# Shaping a minibinder against ribosomal protein S8

A leucine on one strand of the target, archaeal 30S ribosomal protein S8, offers a binder two kinds of chemistry: a greasy side chain and a backbone open to hydrogen bonding. Here a 73-residue minibinder is varied against the site around it. All structures and binding outcomes below come from computation, and none has been measured.

Target sequence: MKNIVKMSQDIVADALNQIMNAKKAGKDSVKLKRHSKFLLSLLALGKLKGYISDYSLKEKNLKIKFSNLNFCKAVKPRYVVKILNMDKYVKRYLPARDIGALIITTNQGLMTHQTALDKNLGGSLIAYFY

Starting binder: QEKSPEELVRENPEEFVLLPGPEAQRIFRQVKRELPNGTPEQKVARLRELMKGDPEQIEVMVAMLPLEKAENQ

In silico complex, binder last:
Amino acid sequence: MKNIVKMSQDIVADALNQIMNAKKAGKDSVKLKRHSKFLLSLLALGKLKGYISDYSLKEKNLKIKFSNLNFCKAVKPRYVVKILNMDKYVKRYLPARDIGALIITTNQGLMTHQTALDKNLGGSLIAYFY
Amino acid sequence: QEKSPEELVRENPEEFVLLPGPEAQRIFRQVKRELPNGTPEQKVARLRELMKGDPEQIEVMVAMLPLEKAENQ
């Protein structure tokens, strides 16, 4: 099953913390020794939404460049959210209705809150960027 | 016993993540059948064409694919 992975809170949460630490230090990139398909998929969505400018794997290191990023964090605990309650969590984690991306795993894949709402899907909250 | 990926995520949302959805995966299998000798770039281009209404699933699927230029036929 290539499309399902066991979640490792350490890899994703650690990566997002290192991004924030690098940003606080005035950097626009970070190199990580650990990565996973889960993390790469999350970065792909972050890139699509404009918070990650690029990421690449070289010699087992993951380099992540970020732009227009004010904050990112893993959601803990990973709340399971029905579609009817989605707006509540968007308001909790994002600064405004149309700003930022709350990432959700659904039975149709990993996606942003906007796409989950368009598809009328609930799911488990993973992370957010703004 | 092997539950479907969708059932595993539904029943165990704290342990499992479904990355590209089942429709995205089915479409990529179609792309491989259409382009058995295609380069990874050709296959990605066809995937983008078939899934242009679902840009997030495109990018999730692409992130899962190894692009190996030296080994592409």
């Amino acid at each position: 099953m290539k499309n399902i992975v066991k979640m490792s809170q350490d890899i994703v949460a650690d990566a997002l913390n290192q991004i924030m630490n690098a940003k606080k230090a005035g950097k626009d990139s970070v190199k990580l020794k650990r990565h996973s398909k889960f993390l790469l998929s999350l970065l792909a969505l972050g890139k699509l939404k404009g918070y990650i400018s690029d990421y690449s794997l070289k010699e087992k290191n993951l380099k992540i460049k970020f732009s227009n990023l004010n904050f990112c964090k893993a959601v803990k605990p990973r709340y399971v959210v029905k579609i009817l309650n989605m707006d509540k969590y968007v308001k909790r984690y994002l600064p405004a209705r149309d700003i930022g991306a709350l990432i959700i795993t659904t039975n149709q894949g990993l996606m942003t809150h906007q796409t989950a709402l368009d598809k009328n899907l609930g799911g488990s909250l993973i992370a957010y960027f703004y | 016993q092997e539950k479907s990926p969708e059932e595993l995520v539904r029943e165990n949302p704290e342990e499992f993540v479904l990355l590209p959805g089942p429709e995205a995966q089915r479409i990529f299998r179609q792309v491989k059948r259409e382009l058995p000798n295609g380069t990874p770039e050709q296959k990605v281009a066809r995937l983008r064409e078939l899934m242009k209404g679902d840009p997030e699933q495109i990018e999730v699927m692409v992130a899962m694919l190894p692009l190996e230029k030296a080994e592409n036929q």

That leucine is the target's Leu110, whose backbone initially hydrogen bonds with binder Leu18, Leu19 and Gln57. The binder's first helix and the loop after it meet the target's N-terminal segment, while its fourth helix lies against the target helix bearing Lys37, Leu45, Leu48 and Lys49. Each design is made from the running best and compared with it, beginning with this starting binder.

## The binder's loop and fourth helix

The first design, E15L/V17G/P66I, ranks higher and becomes the running best. In the loop, Leu15 touches target Ile4 and Val5, whereas Glu15 made a backbone hydrogen bond with target Met7. Gly17 gives up valine's backbone bond to target Val5 and its other contacts. In the fourth helix, Ile66 reaches target Tyr55, where proline had no steady partner.

The binder shifts, and its Arg10, Asn12 and Pro13 find new contacts as its Leu8 and Val9 leave target Ile4. Replacing a helical proline with a hydrophobic side chain beside an aromatic ring plausibly helps, but the three mutations share the credit.

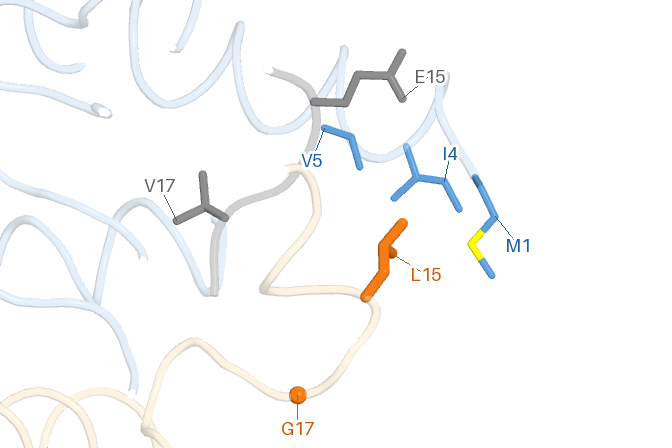
V17G and E15L near target Met1, Ile4 and Val5, with the old binder laid onto the new pose, old side chains gray, new ones orange and target residues blue. Throughout, dashed lines are the polar contacts of just the one model drawn; a bond that most other predictions lack is treated as absent in the text.

E14D/L18N leaves the ranking about level and is not kept. Asp14 retains glutamate's contact with target Phe38 and adds a salt bridge to target Arg78, while Asn18, like leucine, only grazes the target. Binder Arg10 loses its hydrogen bond to target Thr105, perhaps offsetting the new charge pair.

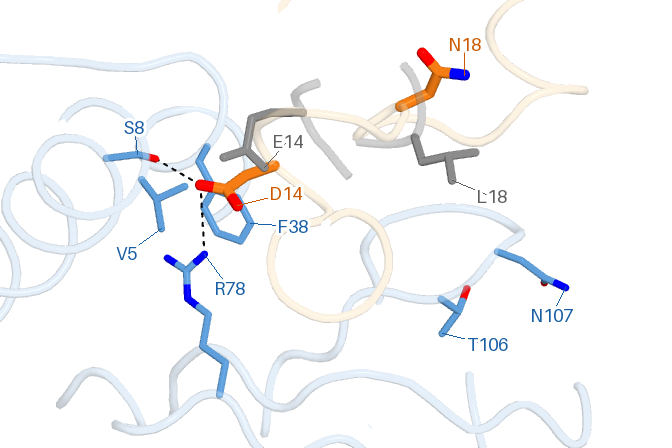
E14D and L18N with target Phe38, Arg78, Thr106 and Asn107.

With R10E/A63G/I66M, the binder is far less likely to bind, by the model. Glu10, in the first helix, loses arginine's hold on target Val80 and Thr105, and the pose moves. Ala63 sat against target Leu40 and Tyr55, which glycine hardly reaches, although Met66 still meets that tyrosine. Glycine removes a methyl group and tends to loosen helices, so it is a reasonable suspect alongside the charge reversal.

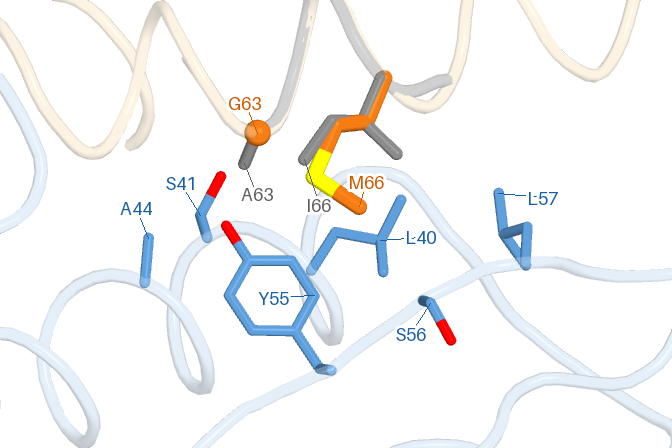
A63G and I66M beside target Leu40, Ala44, Tyr55 and Leu57.

## Facing the target helix

L19M/M64V is expected to reduce affinity. Met19 keeps leucine's contacts with target Lys37 and Phe38 and its backbone bond to Leu110, adding contact with target Ser41 and Leu110. Val64 touches target Lys37 as methionine did. However, the binder shifts, and its Arg10, Asn12 and Pro13 lose contacts. Valine's branched side chain suits a helix poorly, which may contribute.

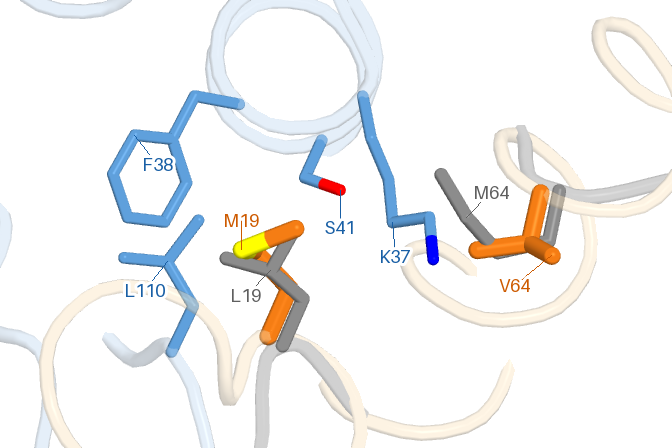
L19M and M64V with target Lys37, Phe38, Ser41 and Leu110.

The modelled interface deteriorates sharply with L18F/E59D. Phe18 remains at the fringe despite its size. Glu59 lay against target Ala44 and Leu48, but the shorter aspartate only brushes them, and the pose changes. Losing a methylene may bring the negative charge uncomfortably close to this nonpolar patch.

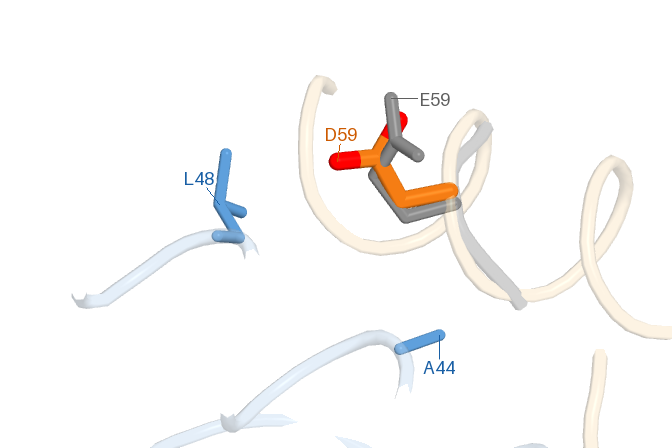
E59D opposite target Ala44 and Leu48.

V60I/E68F ranks far lower. Ile60 keeps valine's contacts with target Ser41 and Leu45 and also reaches Leu110, while position 68 has no steady target contact in either form. Binder Arg10 and Pro13 let go of target Thr105. The extra methyl may crowd a snug site, or an exposed phenylalanine may be costly, but the contacts do not explain so large a drop.

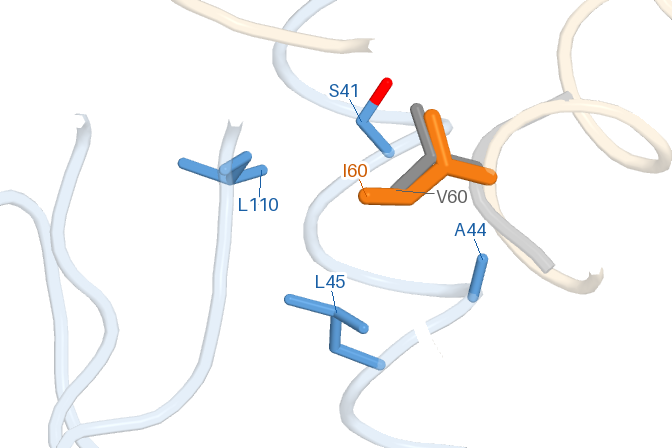
V60I among target Ser41, Ala44, Leu45 and Leu110.

By the model, R10K/E59K/M64E makes binding much less likely. The binder can no longer be placed reliably, so only the old contacts are known: Arg10 with target Val80 and Thr105, Glu59 with target Ala44 and Leu48, and Met64 with target Lys37. Glutamate beside a lysine looks attractive, but methionine may be using that lysine's hydrocarbon stem, a role a charged group fills poorly.

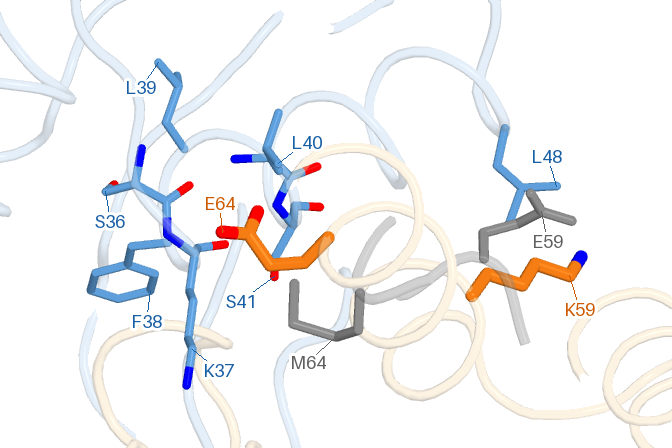
E59K and M64E, laid onto the earlier design's pose, near target Lys37, Leu40, Ser41 and Leu48.

## Around the Leu110 strand

L18N/P20M is expected to enhance affinity, and both mutations join the running best. Neither loop position makes more than glancing contact, before or after. Instead the binder resettles: its Gly21 gains a backbone hydrogen bond with target Gln108 and its Leu19 reaches target Ser41, while its Arg10, Asn12 and Pro13 lose contacts.

Removing proline's ring may free the loop to pair with the strand. L18N brought no gain alongside E14D, which points toward P20M without isolating it. The lost contacts also vanished in several lower-ranked designs, so their loss alone is a weak explanation for those results.

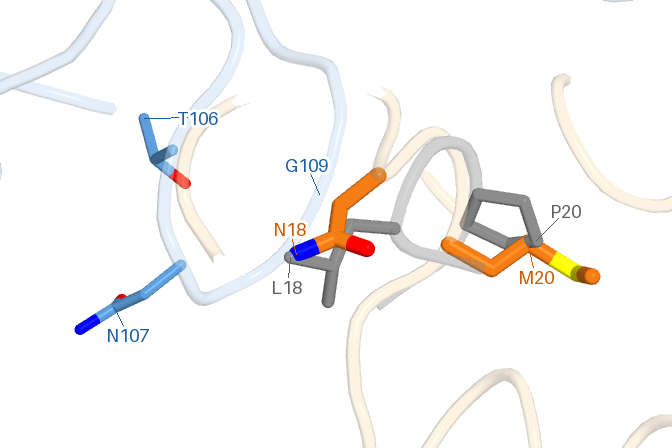
L18N and P20M near target Thr106, Asn107 and Gly109.

Predicted affinity holds about steady with L19V/E59S, and the running best stays. Val19 preserves the backbone bond to target Leu110 and contact with target Phe38 and Ser41, but drops leucine's packing against Lys37 and Leu110. Ser59 keeps target Ala44 and loses Leu48. Apparently neither glutamate's length nor its charge is essential here.

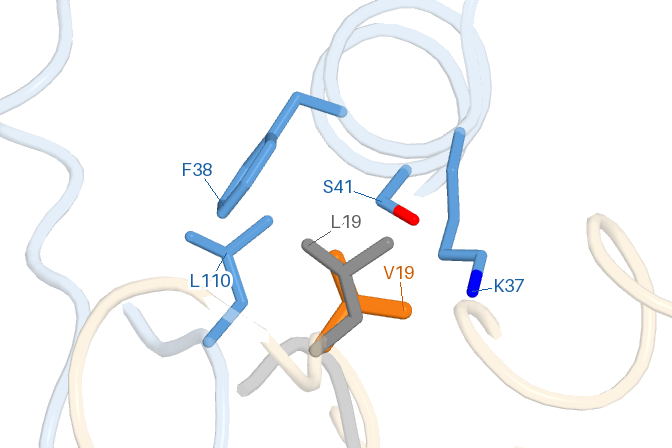
L19V with target Lys37, Phe38, Ser41 and Leu110.

## The surface around target Leu45 and Leu48

E59D/A70L ranks far below the running best. Leu70, near the binder's end, touches target Leu57 as alanine did, while Asp59 again makes only faint contact with target Ala44 and Leu48. Both aspartate designs carry a second mutation, yet the repetition is suggestive. Since serine is tolerated, the likelier problem is a charge held close to the helix, more than shortness itself.

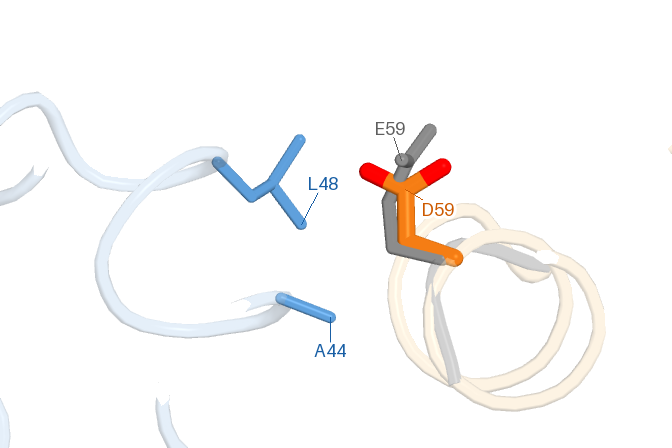
E59D beside target Ala44 and Leu48.

P13K/V60R/A63G is far less likely to bind, by the model, which finds no trustworthy placement for it. Pro13 had no steady partner in the running best, but Val60 nestled among target Ser41, Leu45 and Leu110, and Ala63 met target Leu40 and Tyr55. A long, charged arginine probably fits badly in valine's largely nonpolar site, and glycine may compound the damage.

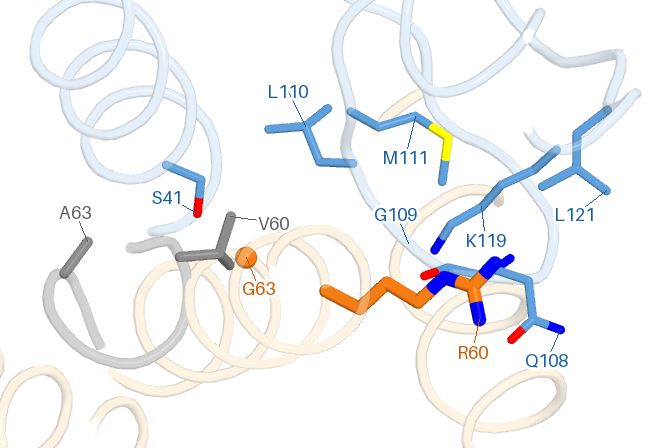
V60R and A63G, laid onto the earlier design's pose, with target Ser41, Leu110 and Met111.

The modelled interface deteriorates with E2W/L19I/E56N. Position 2 stays out of steady contact, and Ile19 keeps the backbone bond and most of leucine's packing. Glu56 formed a salt bridge with target Lys49 and hydrogen bonds with target Thr112 and Thr115. Asn56 still bonds to Thr115 and the Thr112 backbone, but loses the salt bridge, the other Thr112 bond and contact with target Leu48. A shorter, neutral amide seems unable to serve this whole polar cluster.

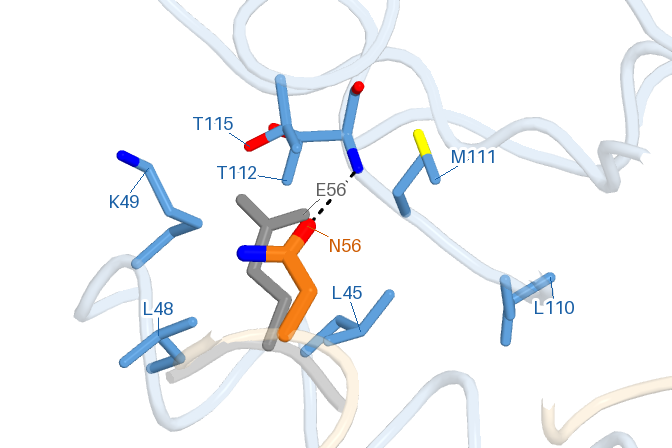
E56N with target Leu45, Leu48, Lys49, Thr112 and Thr115.

P22A/V60Y is expected to reduce affinity greatly. No dependable pose emerges, so the new contacts are unknown. Pro22, in the second helix, had rested on target Gln108, and Val60 had filled the space by target Ser41, Leu45 and Leu110. Isoleucine, arginine and tyrosine at position 60 all accompany large drops, suggesting a size limit, although none is tested alone.

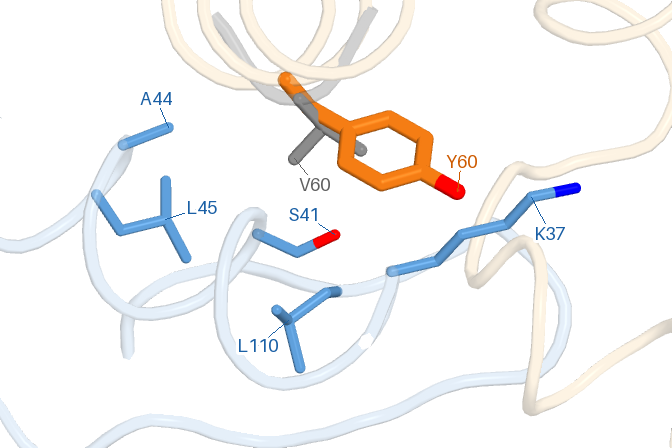
V60Y among target Lys37, Ser41, Ala44, Leu45 and Leu110.

## The loop along the target's strand edge

E14K/L15F makes little difference to the ranking and is not carried forward. Glu14 only skimmed target Asn107, and lysine finds no lasting partner. Phe15 exchanges leucine's contact with target Thr106 for one with target Gly123. Tolerance of a charge reversal and a larger side chain together suggests that this stretch is loosely constrained.

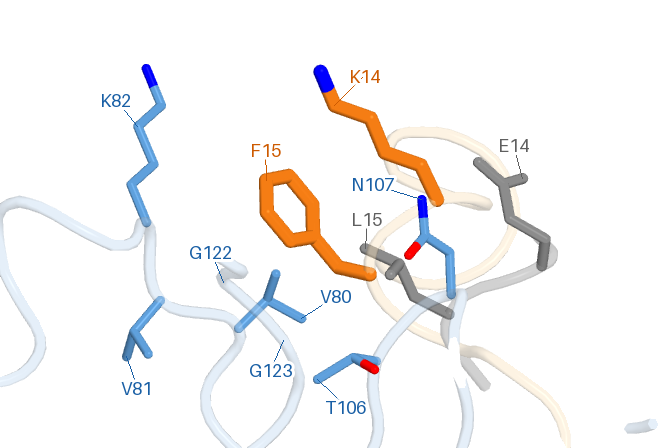
L15F and E14K near target Val80, Thr106, Asn107 and Gly123.

M20P/I66P, which restores two starting prolines, ranks much lower. Pro66 loses isoleucine's contact with target Tyr55. Position 20 remains marginal, but the pose shifts: binder Gly21 loses its backbone bond to target Gln108, and binder Leu19 its packing against target Ser41 and Leu110. New contacts from binder Arg10, Glu11 and Pro13 evidently do not compensate. At least one of the earlier proline replacements therefore appears to matter.

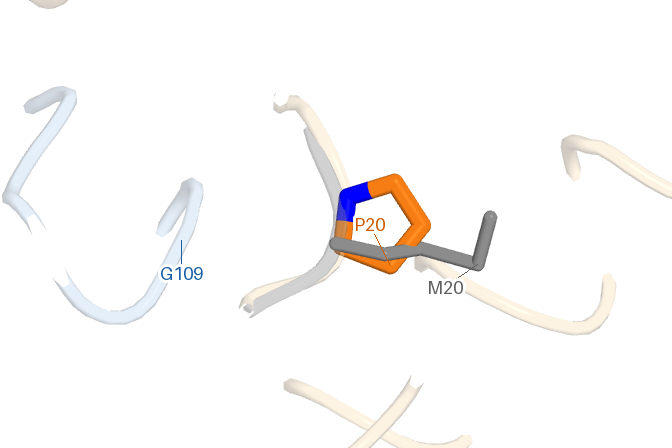
M20P next to target Gly109.

## Beside target Lys37 and Leu40

V44I/L67I is about as likely to bind as the running best, by the model, and does not replace it. Position 44, in the third helix, has no steady target contact with either side chain. Ile67 meets target Lys37 and Leu40 just as leucine does, consistent with a patch that accepts either hydrophobic shape.

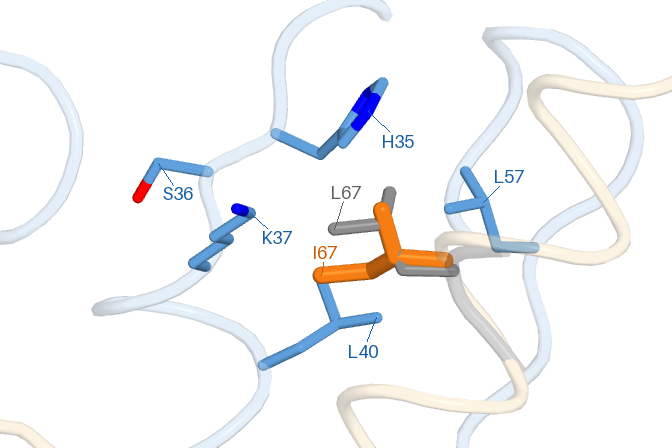
L67I with target His35, Lys37, Leu40 and Leu57.

With F16Y/L67V the ranking is again essentially unchanged, and neither mutation is kept. Tyr16 reaches target Val80 and Ser124, where phenylalanine had no stable contact, and the smaller Val67 still touches target Lys37 and Leu40. Added contacts need not bring a net predicted gain.

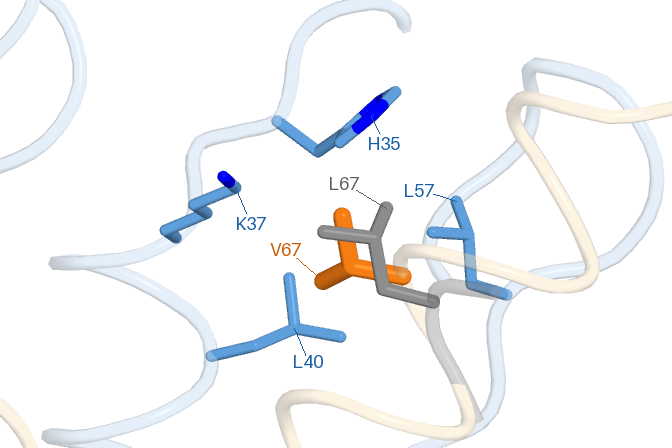
L67V beside target His35, Lys37, Leu40 and Leu57.

M20Q/L67H ranks lower. Gln20, like methionine, only brushes target Gln108 and Gly109. His67 keeps leucine's partners and adds target Ser36 as the pose shifts. Given that leucine, isoleucine and valine all serve at position 67, a polar ring may be a poorer match for target Leu40, though the glutamine could also contribute.

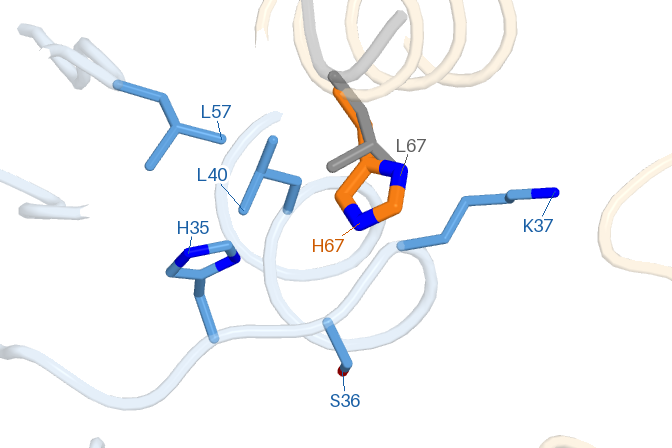
L67H with target His35, Ser36, Lys37 and Leu40.

## What the target wants from a binder

The overall best design carries E15L/V17G/L18N/P20M/P66I. It ranks far higher than the start, and its interface is predicted with confidence.

Final binder: QEKSPEELVRENPELFGNLMGPEAQRIFRQVKRELPNGTPEQKVARLRELMKGDPEQIEVMVAMLILEKAENQ

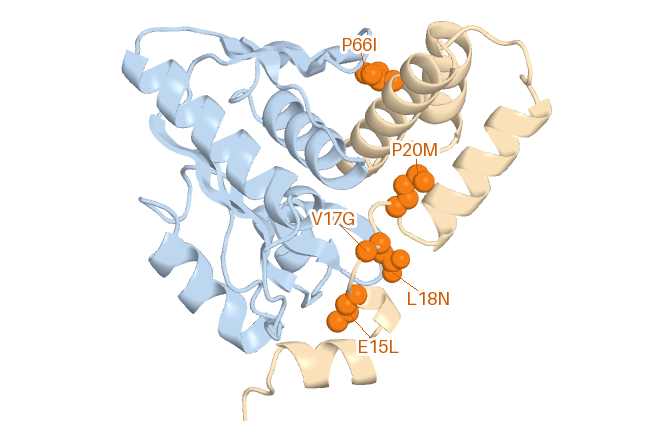
The whole final complex, with the target pale blue, the binder pale orange and side chains that differ from the start as orange spheres.

The predictions favor a helix laid against the target helix, with a loop pairing along the neighboring strand. Because mutations always come in groups here, preferences at single positions remain inferences.

In the loop, binder Leu19 and Gly21 make backbone bonds with target Leu110 and Gln108, respectively. Position 19 suits an aliphatic side chain such as leucine or valine, while positions 14 and 15 appear permissive. The polar anchor is binder Glu56, with the reach and charge to engage target Lys49, Thr112 and Thr115. Binder Asp54 pairs with target Lys119 and binder Gln57 bonds to the Leu110 backbone, though neither is varied.

Along the rest of the binder's helix, the predictions favor closely fitted nonpolar side chains: Val60 by target Leu45, Ala63 and Ile66 by target Tyr55, Met64 by target Lys37, an aliphatic residue at 67 by target Leu40, and Ala70 by target Leu57. They disfavor designs with asparagine at 56, aspartate or lysine at 59, residues larger than valine at 60, glycine at 63, valine or glutamate at 64, histidine at 67, or prolines at 20 and 66.